The target is the Cryptic loci regulator 2 N-terminal domain-containing protein from Aureobasidium pullulans.

Target sequence: MANPAPIPPVVLNGHLPVQDIDLSDAQYPRDGVTYQPTNPNIVREPDAVFLQSLTQSINNSAHVSTLGHRVNFVNGTPVGYGLFTVHRPFVHQPRGHRYVFGHPSGGAFRSMSVFSEHVVSIIQNNLDNCSCRLCQPGVWMHSQLEKHRARRAGATTTHLSPVPPAAPAAPTVS

Starting design, a 69-residue minibinder: MTYEELLRRGRAALEKFRRYGNFSPREERILRRIAEMQLPGVDPDKMSRAKIVKAAEEYLEELAEEAAQ

Backbone model:
Amino acid sequence: MANPAPIPPVVLNGHLPVQDIDLSDAQYPRDGVTYQPTNPNIVREPDAVFLQSLTQSINNSAHVSTLGHRVNFVNGTPVGYGLFTVHRPFVHQPRGHRYVFGHPSGGAFRSMSVFSEHVVSIIQNNLDNCSCRLCQPGVWMHSQLEKHRARRAGATTTHLSPVPPAAPAAPTVS
Amino acid sequence: MTYEELLRRGRAALEKFRRYGNFSPREERILRRIAEMQLPGVDPDKMSRAKIVKAAEEYLEELAEEAAQ
């Protein structure tokens, strides 16, 4: 649901209850493998920053509908995962680029939004069926193509869904 | 070079690659940098040309999809 200014923002799913979730709790799967940075250009962010960003990402996404509730991530990170900023000397990007490392594949999630798919699988204890970018790259790519196809269809039939202002931004601007 | 300029040059390089089947050494360097953004922690100088094209295309495509959400 798009939210026109200056009307107070309509918080999507704001009516759903918020659950405190400690992803470090033993009830959740622990698939992460702690990443050790290979150079000083890769800096681990504080866990509080990680949890706040993940909370915001989930609550501003369709995942809230999947879960049936909003979230507030408290206490600890998903075990073995961390938020890292990668600084690259060849690019003028003062804040760097943020990635989530820890996936057992050895790869990194290039944004909190991409990582959120994996987190939903952790919350639901359903990692065996996780279709996130690193667990199932082919399924992920197909899902992205379907979203693109649906967006084109929605652009020709805009009366069916709200369209937020499309302001393309770098993925590291989180 | 700004991040936005890097992306602009990468898109142009990929378009030329799709049209003509090759890219210059400067374009290759641009694509390796973008590919490394898709695969952080992987040495871009050790990626094959096919891998850099695939990774760079995926990065830009996924970025565009995120921006459209």
């Amino acid at each position: 649901m798009a939210n026109p200014a200056p009307i107070p923002p309509v918080v999507l799913n704001g009516h759903l209850p918020v659950q405190d979730i400690d992803l470090s709790d033993a009830q959740y799967p622990r698939d992460g493998v702690t990443y050790q940075p290979t150079n000083p250009n890769i800096v681990r962010e504080p866990d509080a920053v990680f949890l706040q960003s993940l909370t915001q990402s989930i609550n501003n996404s369709a995942h809230v509908s999947t879960l049936g509730h909003r979230v507030n991530f408290v206490n600890g990170t998903p075990v073995g995962y961390g938020l890292f900023t990668v600084h690259r000397p060849f690019v003028h990007q003062p804040r760097g680029h943020r990635y989530v490392f820890g996936h057992p594949s050895g790869g990194a999630f290039r944004s909190m939004s991409v990582f959120s798919e994996h987190v939903v699988s952790i919350i639901q204890n359903n990692l065996d069926n996780c279709s996130c970018r690193l667990c199932q790259p082919g399924v992920w790519m197909h899902s992205q193509l379907e979203k693109h196809r649906a967006r084109r269809a929605g652009a020709t039939t805009t009366h069916l869904s709200p369209v937020p202002p499309a302001a393309p931004a770098a993925p590291t601007v989180s | 070079m700004t991040y936005e300029e890097l992306l602009r040059r990468g898109r142009a390089a990929l378009e030329k690659f799709r049209r003509y089947g090759n890219f210059s050494p400067r374009e290759e360097r641009i694509l390796r940098r973008i590919a490394e953004m898709q695969l952080p922690g992987v040495d871009p100088d050790k990626m094959s040309r096919a891998k850099i094209v695939k990774a760079a295309e995926e990065y830009l495509e996924e970025l565009a999809e995120e921006a459209a959400q």

All structures and binding outcomes here are computer predictions, not measurements.

The binder has three helices. Near its N-terminus, M1 and Y3 meet a target loop at H92 and V91. On helix 2, R33 rests on the target's F90, E36 forms a salt bridge with R88, and M37 contacts R88 and Y99. The binder's P40 lies against Y99, F101 and A108. Along helix 3, E58, Y59, E62 and E66 face the target's R110 and R133, while E65 touches H148.

Each variant is made from the best design so far and compared with it. Edits always refer to the binder.

Q38, on helix 2, only grazes the target's R110 and R133. Does Q38R make this a better or a worse binder?

Prediction: A much worse binder. No reliable bound arrangement emerges, and the edit is dropped. A positive side chain beside two target arginines is probably repelled.

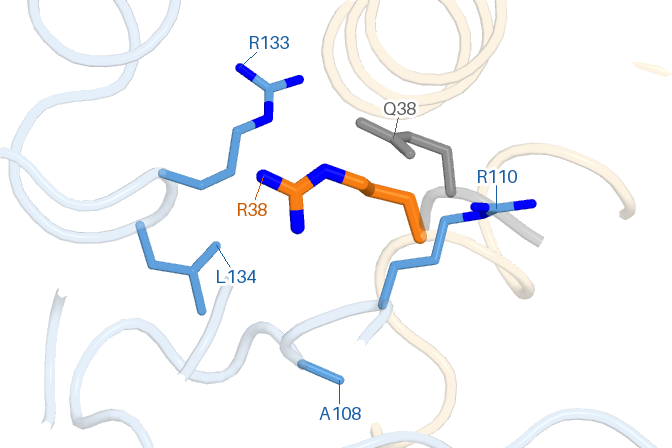
Q38R near the target's R110 and R133, with the old side chain gray, the new one orange and target residues blue. Only one of the repeated predictions is pictured each time, with dashes for its possible hydrogen bonds; some don't hold up in repeat predictions, and the text doesn't count them.

R33, on helix 2, rests against the target's F90. Is R33I likely to strengthen binding?

Prediction: No, it is probably neutral, and R33 stays. Isoleucine packs on F90 too, which suggests that this contact needs only a nonpolar surface, such as the stem of arginine provides.

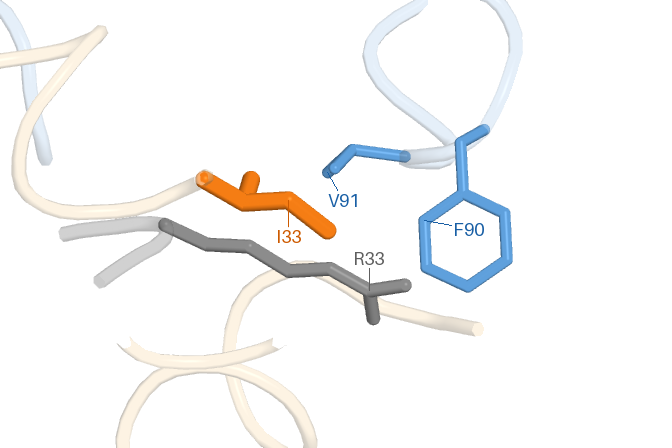
R33I beside the target's F90 and V91.

P40, in the loop after helix 2, nestles against the target's Y99, F101 and A108. Does P40M weaken binding?

Prediction: Yes, severely, so proline stays. The variant has no dependable placement on the target. Proline's compact ring may both fit this patch and hold the loop in shape, which a long, flexible methionine would do poorly.

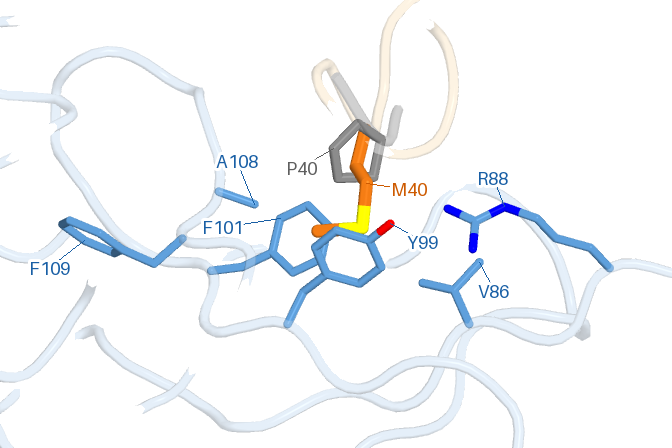
P40M laid onto the earlier design's pose, near the target's Y99, F101 and A108.

E36, on helix 2, forms a salt bridge with the target's R88. Is E36A bad news for binding?

Prediction: Yes, it is bad news, and the edit is set aside. The model cannot place the variant with confidence. Alanine has no charge to offer R88, so the lost salt bridge is the likely cost.

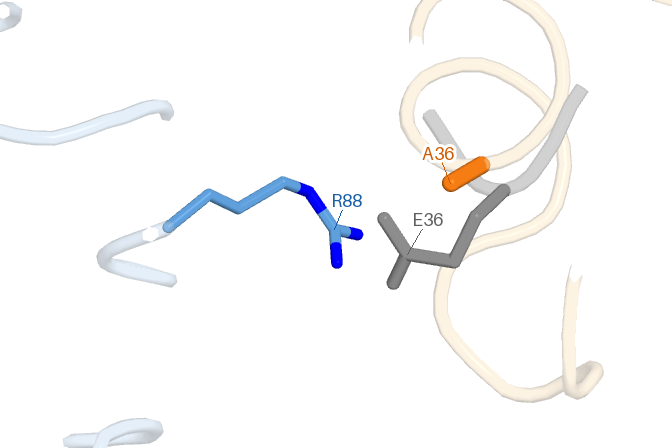
E36A next to the target's R88.

The same glutamate, paired with the target's R88, now becomes lysine. Does the E36K variant enhance binding?

Prediction: No, it reduces binding sharply and is discarded. Again no trustworthy complex appears. Lysine fares worse than alanine, as would be expected if repulsion from R88 adds to the loss of attraction.

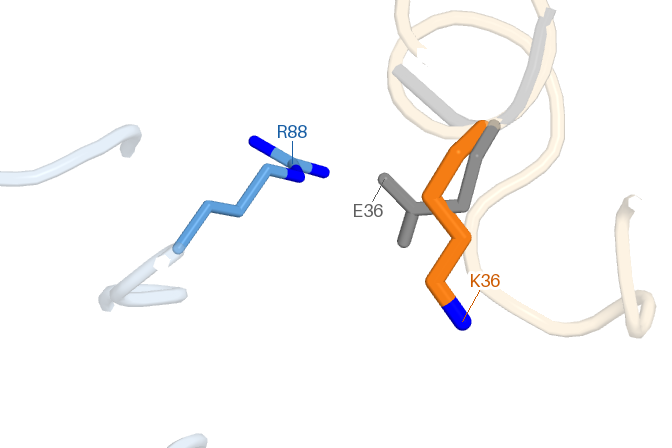
E36K laid onto the earlier design's pose, beside the target's R88.

L6, on helix 1, brushes the target's F90 and V91, and E66, on helix 3, forms a salt bridge with R110. Do L6Q and E66Y together give a better or a worse binder?

Prediction: A far worse one, with no convincing bound position, and neither edit is kept. Tyrosine gives up the charge pairing, while glutamine may disturb nonpolar packing around helix 1. Either could be responsible.

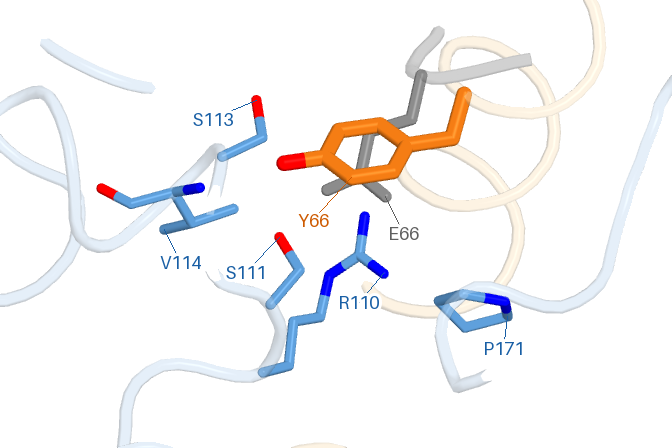
E66Y laid onto the earlier design's pose, near the target's R110, S111, S113 and V114.

Back at E36, the partner of the target's R88, is E36D likely to strengthen binding?

Prediction: Yes, likely, and this becomes the best design so far. The binder shifts, and D36 keeps the salt bridge while adding a hydrogen bond to R88 that involves the backbone. Taken with alanine and lysine, this suggests that the site wants a negative charge, and that the shorter acid allows a snugger fit.

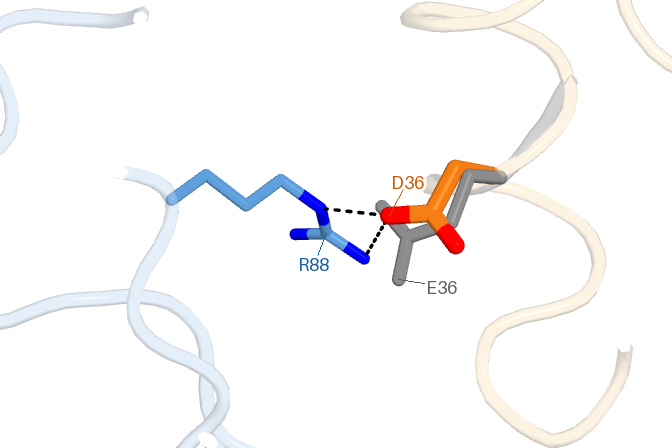
E36D at the target's R88, with the old binder laid onto the new pose.

R49, on helix 3, has no lasting contact with the target, whereas E66 pairs with its R110. Do R49A and E66D weaken binding?

Prediction: Yes, greatly, and both are dropped. The binder moves, yet D66 still pairs with R110 and A49 remains out of contact. These contacts do not explain the loss, and it cannot be pinned on either edit.

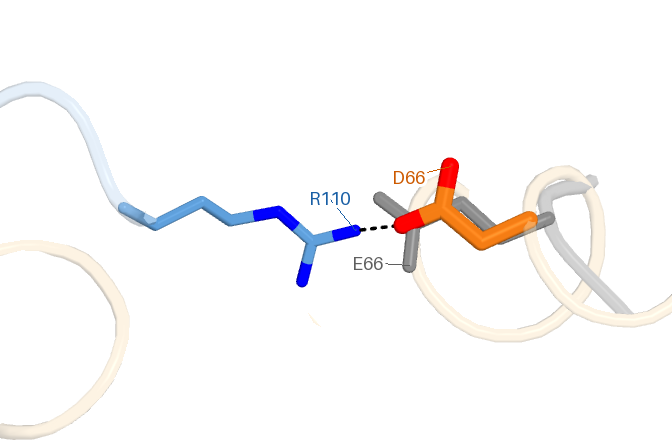
E66D at the target's R110, with the old binder laid onto the new pose.

P40 still sits on the target's Y99, F101 and A108. Is P40F bad news for binding?

Prediction: Yes, very bad news, so proline remains. Phenylalanine keeps Y99 and F101 and reaches the target's I42 and V86, but leaves A108. The binder shifts: its E58 gains the target's M141 and its E66 gains S111 and S113, while its Y3 loses V91 and its E65 loses a hydrogen bond to H148. As with methionine, a larger side chain seems to spoil the fit, even though it finds new partners.

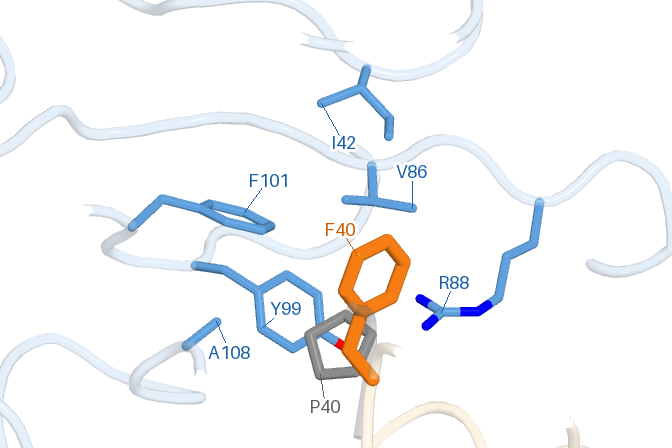
P40F among the target's I42, V86, Y99, F101 and A108.

R49 makes no steady contact with the target. Does the R49F variant enhance binding?

Prediction: No, it reduces binding and is not kept. F49 finds no steady partner either, although the binder repositions. The contacts offer no explanation, so any role for this arginine may be indirect.

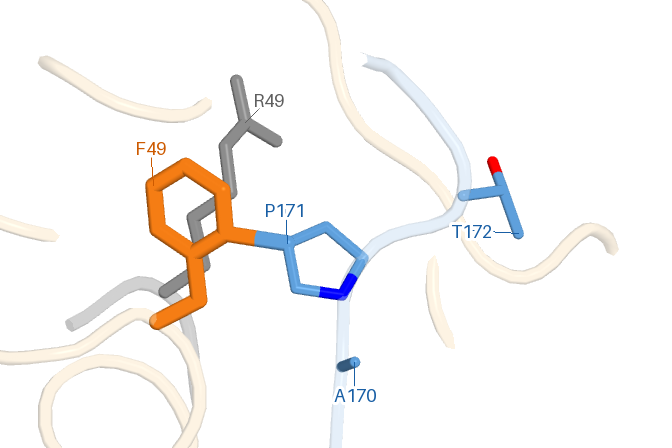
R49F with the target's A170, P171 and T172.

On helix 3, E57 has no regular target partner, while E62 forms salt bridges with the target's R110 and R133. Do E57K and E62K make a better or a worse binder?

Prediction: A much worse binder, which the model cannot seat reliably, and both glutamates stay. Reversing the charge that faces the arginines is the more obvious suspect, though E62K is not tested alone.

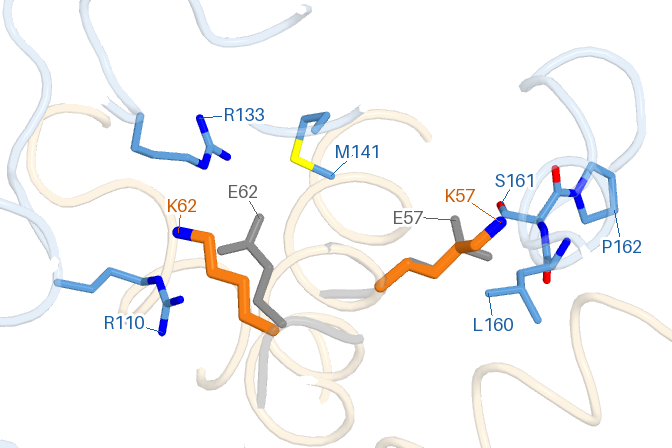
E62K and E57K laid onto the earlier design's pose, with the target's R110, R133 and M141 among the residues drawn.

R18, on helix 1, is not in sustained contact with the target. Is R18Y likely to strengthen binding?

Prediction: No, it probably weakens it, and R18 stays. The pose changes, but tyrosine gains no stable contact, leaving the cause unclear.

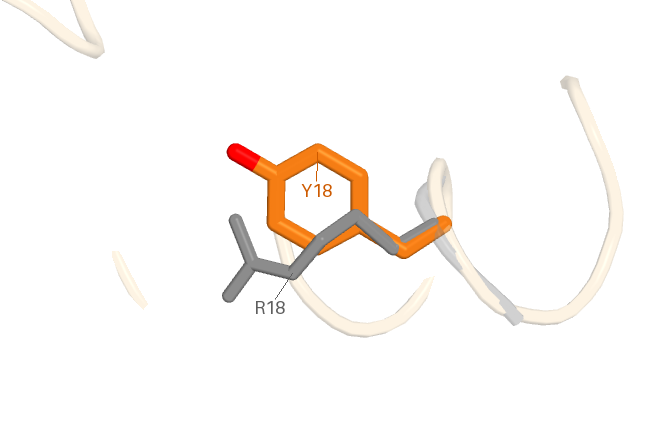
R18Y with the old binder laid onto the new pose and no target residue close enough to draw.

M37, on helix 2, packs against the target's R88 and makes a backbone hydrogen bond to Y99. G41, in the following loop, just skims the target's F101. Do M37Y and G41E weaken binding?

Prediction: No, they strengthen it, and both join D36 in the best design so far. In a shifted pose, Y37 retains methionine's contacts, packs on the target's H97 and hydrogen-bonds to Q93. E41 settles against the target's G107. Tyrosine's broad ring and polar tip plausibly suit this mixed surface, but either edit could supply the gain.

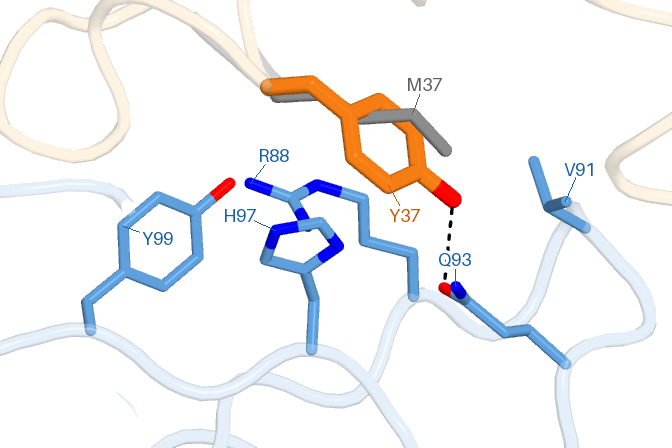
M37Y among the target's R88, Q93, H97 and Y99.

Q38 lightly touches the target's R110 and R133, and Y59, on helix 3, packs on R110. Is the combination of Q38N and Y59V bad news for binding?

Prediction: Yes, very bad news, and neither is carried forward. N38 hydrogen-bonds to R110 and the binder's E62 now packs on it, but V59 hardly reaches it. The binder also loses the E66 salt bridge to R110, along with the packing of P40 on A108 and E41 on G107. An aromatic ring can lie flat against arginine, so removing it may unsettle this region, though Q38N may share the blame.

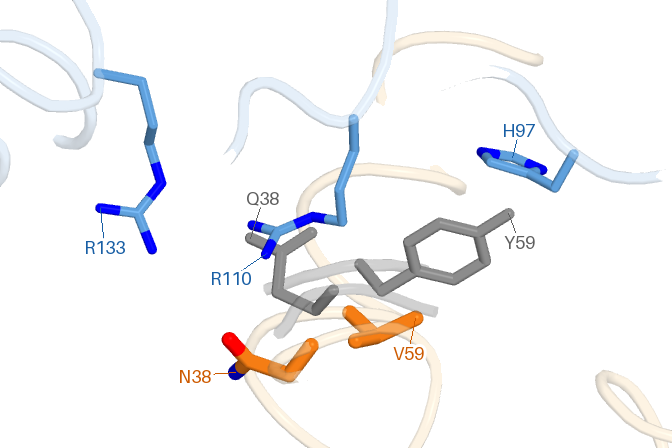
Q38N and Y59V near the target's H97, R110 and R133.

On helix 3, E61 barely reaches the target's L145, and E65 currently forms a salt bridge with its R151. Does the variant with E61I and E65I enhance binding?

Prediction: Yes, it enhances binding, and both edits are kept. I61 packs on the target's M141, and I65 on Q144, L145 and H148. Nonpolar packing along this helical surface apparently outweighs the lost salt bridge, although the share of each edit is unknown.

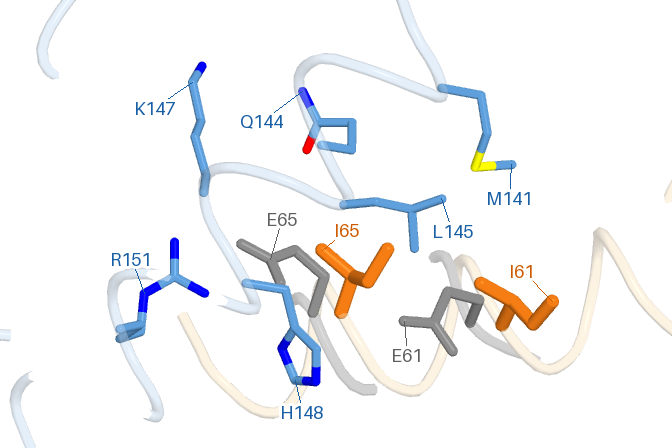
E61I and E65I against the target's M141, Q144, L145 and H148, with R151 nearby.

The best design overall carries E36D, M37Y, G41E, E61I and E65I. It is predicted to bind far better than the starting design, with a confidently modelled interface.

Final sequence: MTYEELLRRGRAALEKFRRYGNFSPREERILRRIADYQLPEVDPDKMSRAKIVKAAEEYLIELAIEAAQ

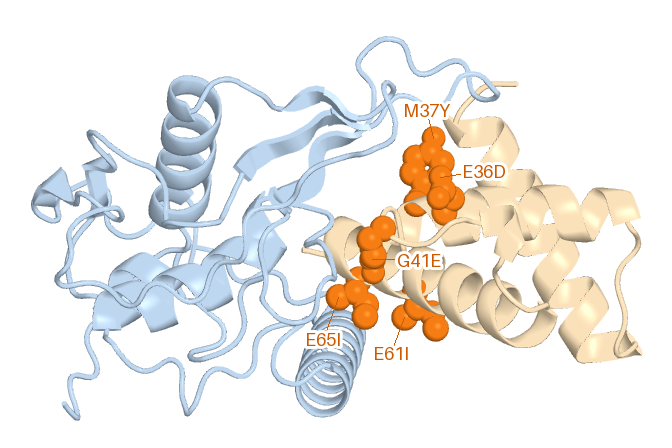
The whole final complex, with the target pale blue, the binder pale orange and side chains that differ from the start shown as orange spheres.

The predictions favor a binder that meets this target's arginines with acids: aspartate at 36 for R88, and glutamates at 58, 62 and 66 for R110 and R133. The evidence is clearest at 36, since 62 and 66 change only in paired edits and 58 is never varied.

They also favor packing matched to each patch. Proline at binder position 40 suits the target's Y99, F101 and A108, and either arginine or isoleucine at 33 covers F90. With the support of paired edits only, the preferred choices include tyrosine at 37 for R88, Q93 and H97, glutamate at 41 beside G107, tyrosine at 59 against R110, and isoleucines at 61 and 65 on the surface from M141 to H148.

The changes to avoid, by these predictions, are positive charge facing the target's arginines, as at binder positions 36, 38 and probably 62, loss of the acid at 36, and larger side chains at 40. Aromatic replacements for the binder's R18 and R49 are also disfavored, even though neither position holds a steady contact with the target.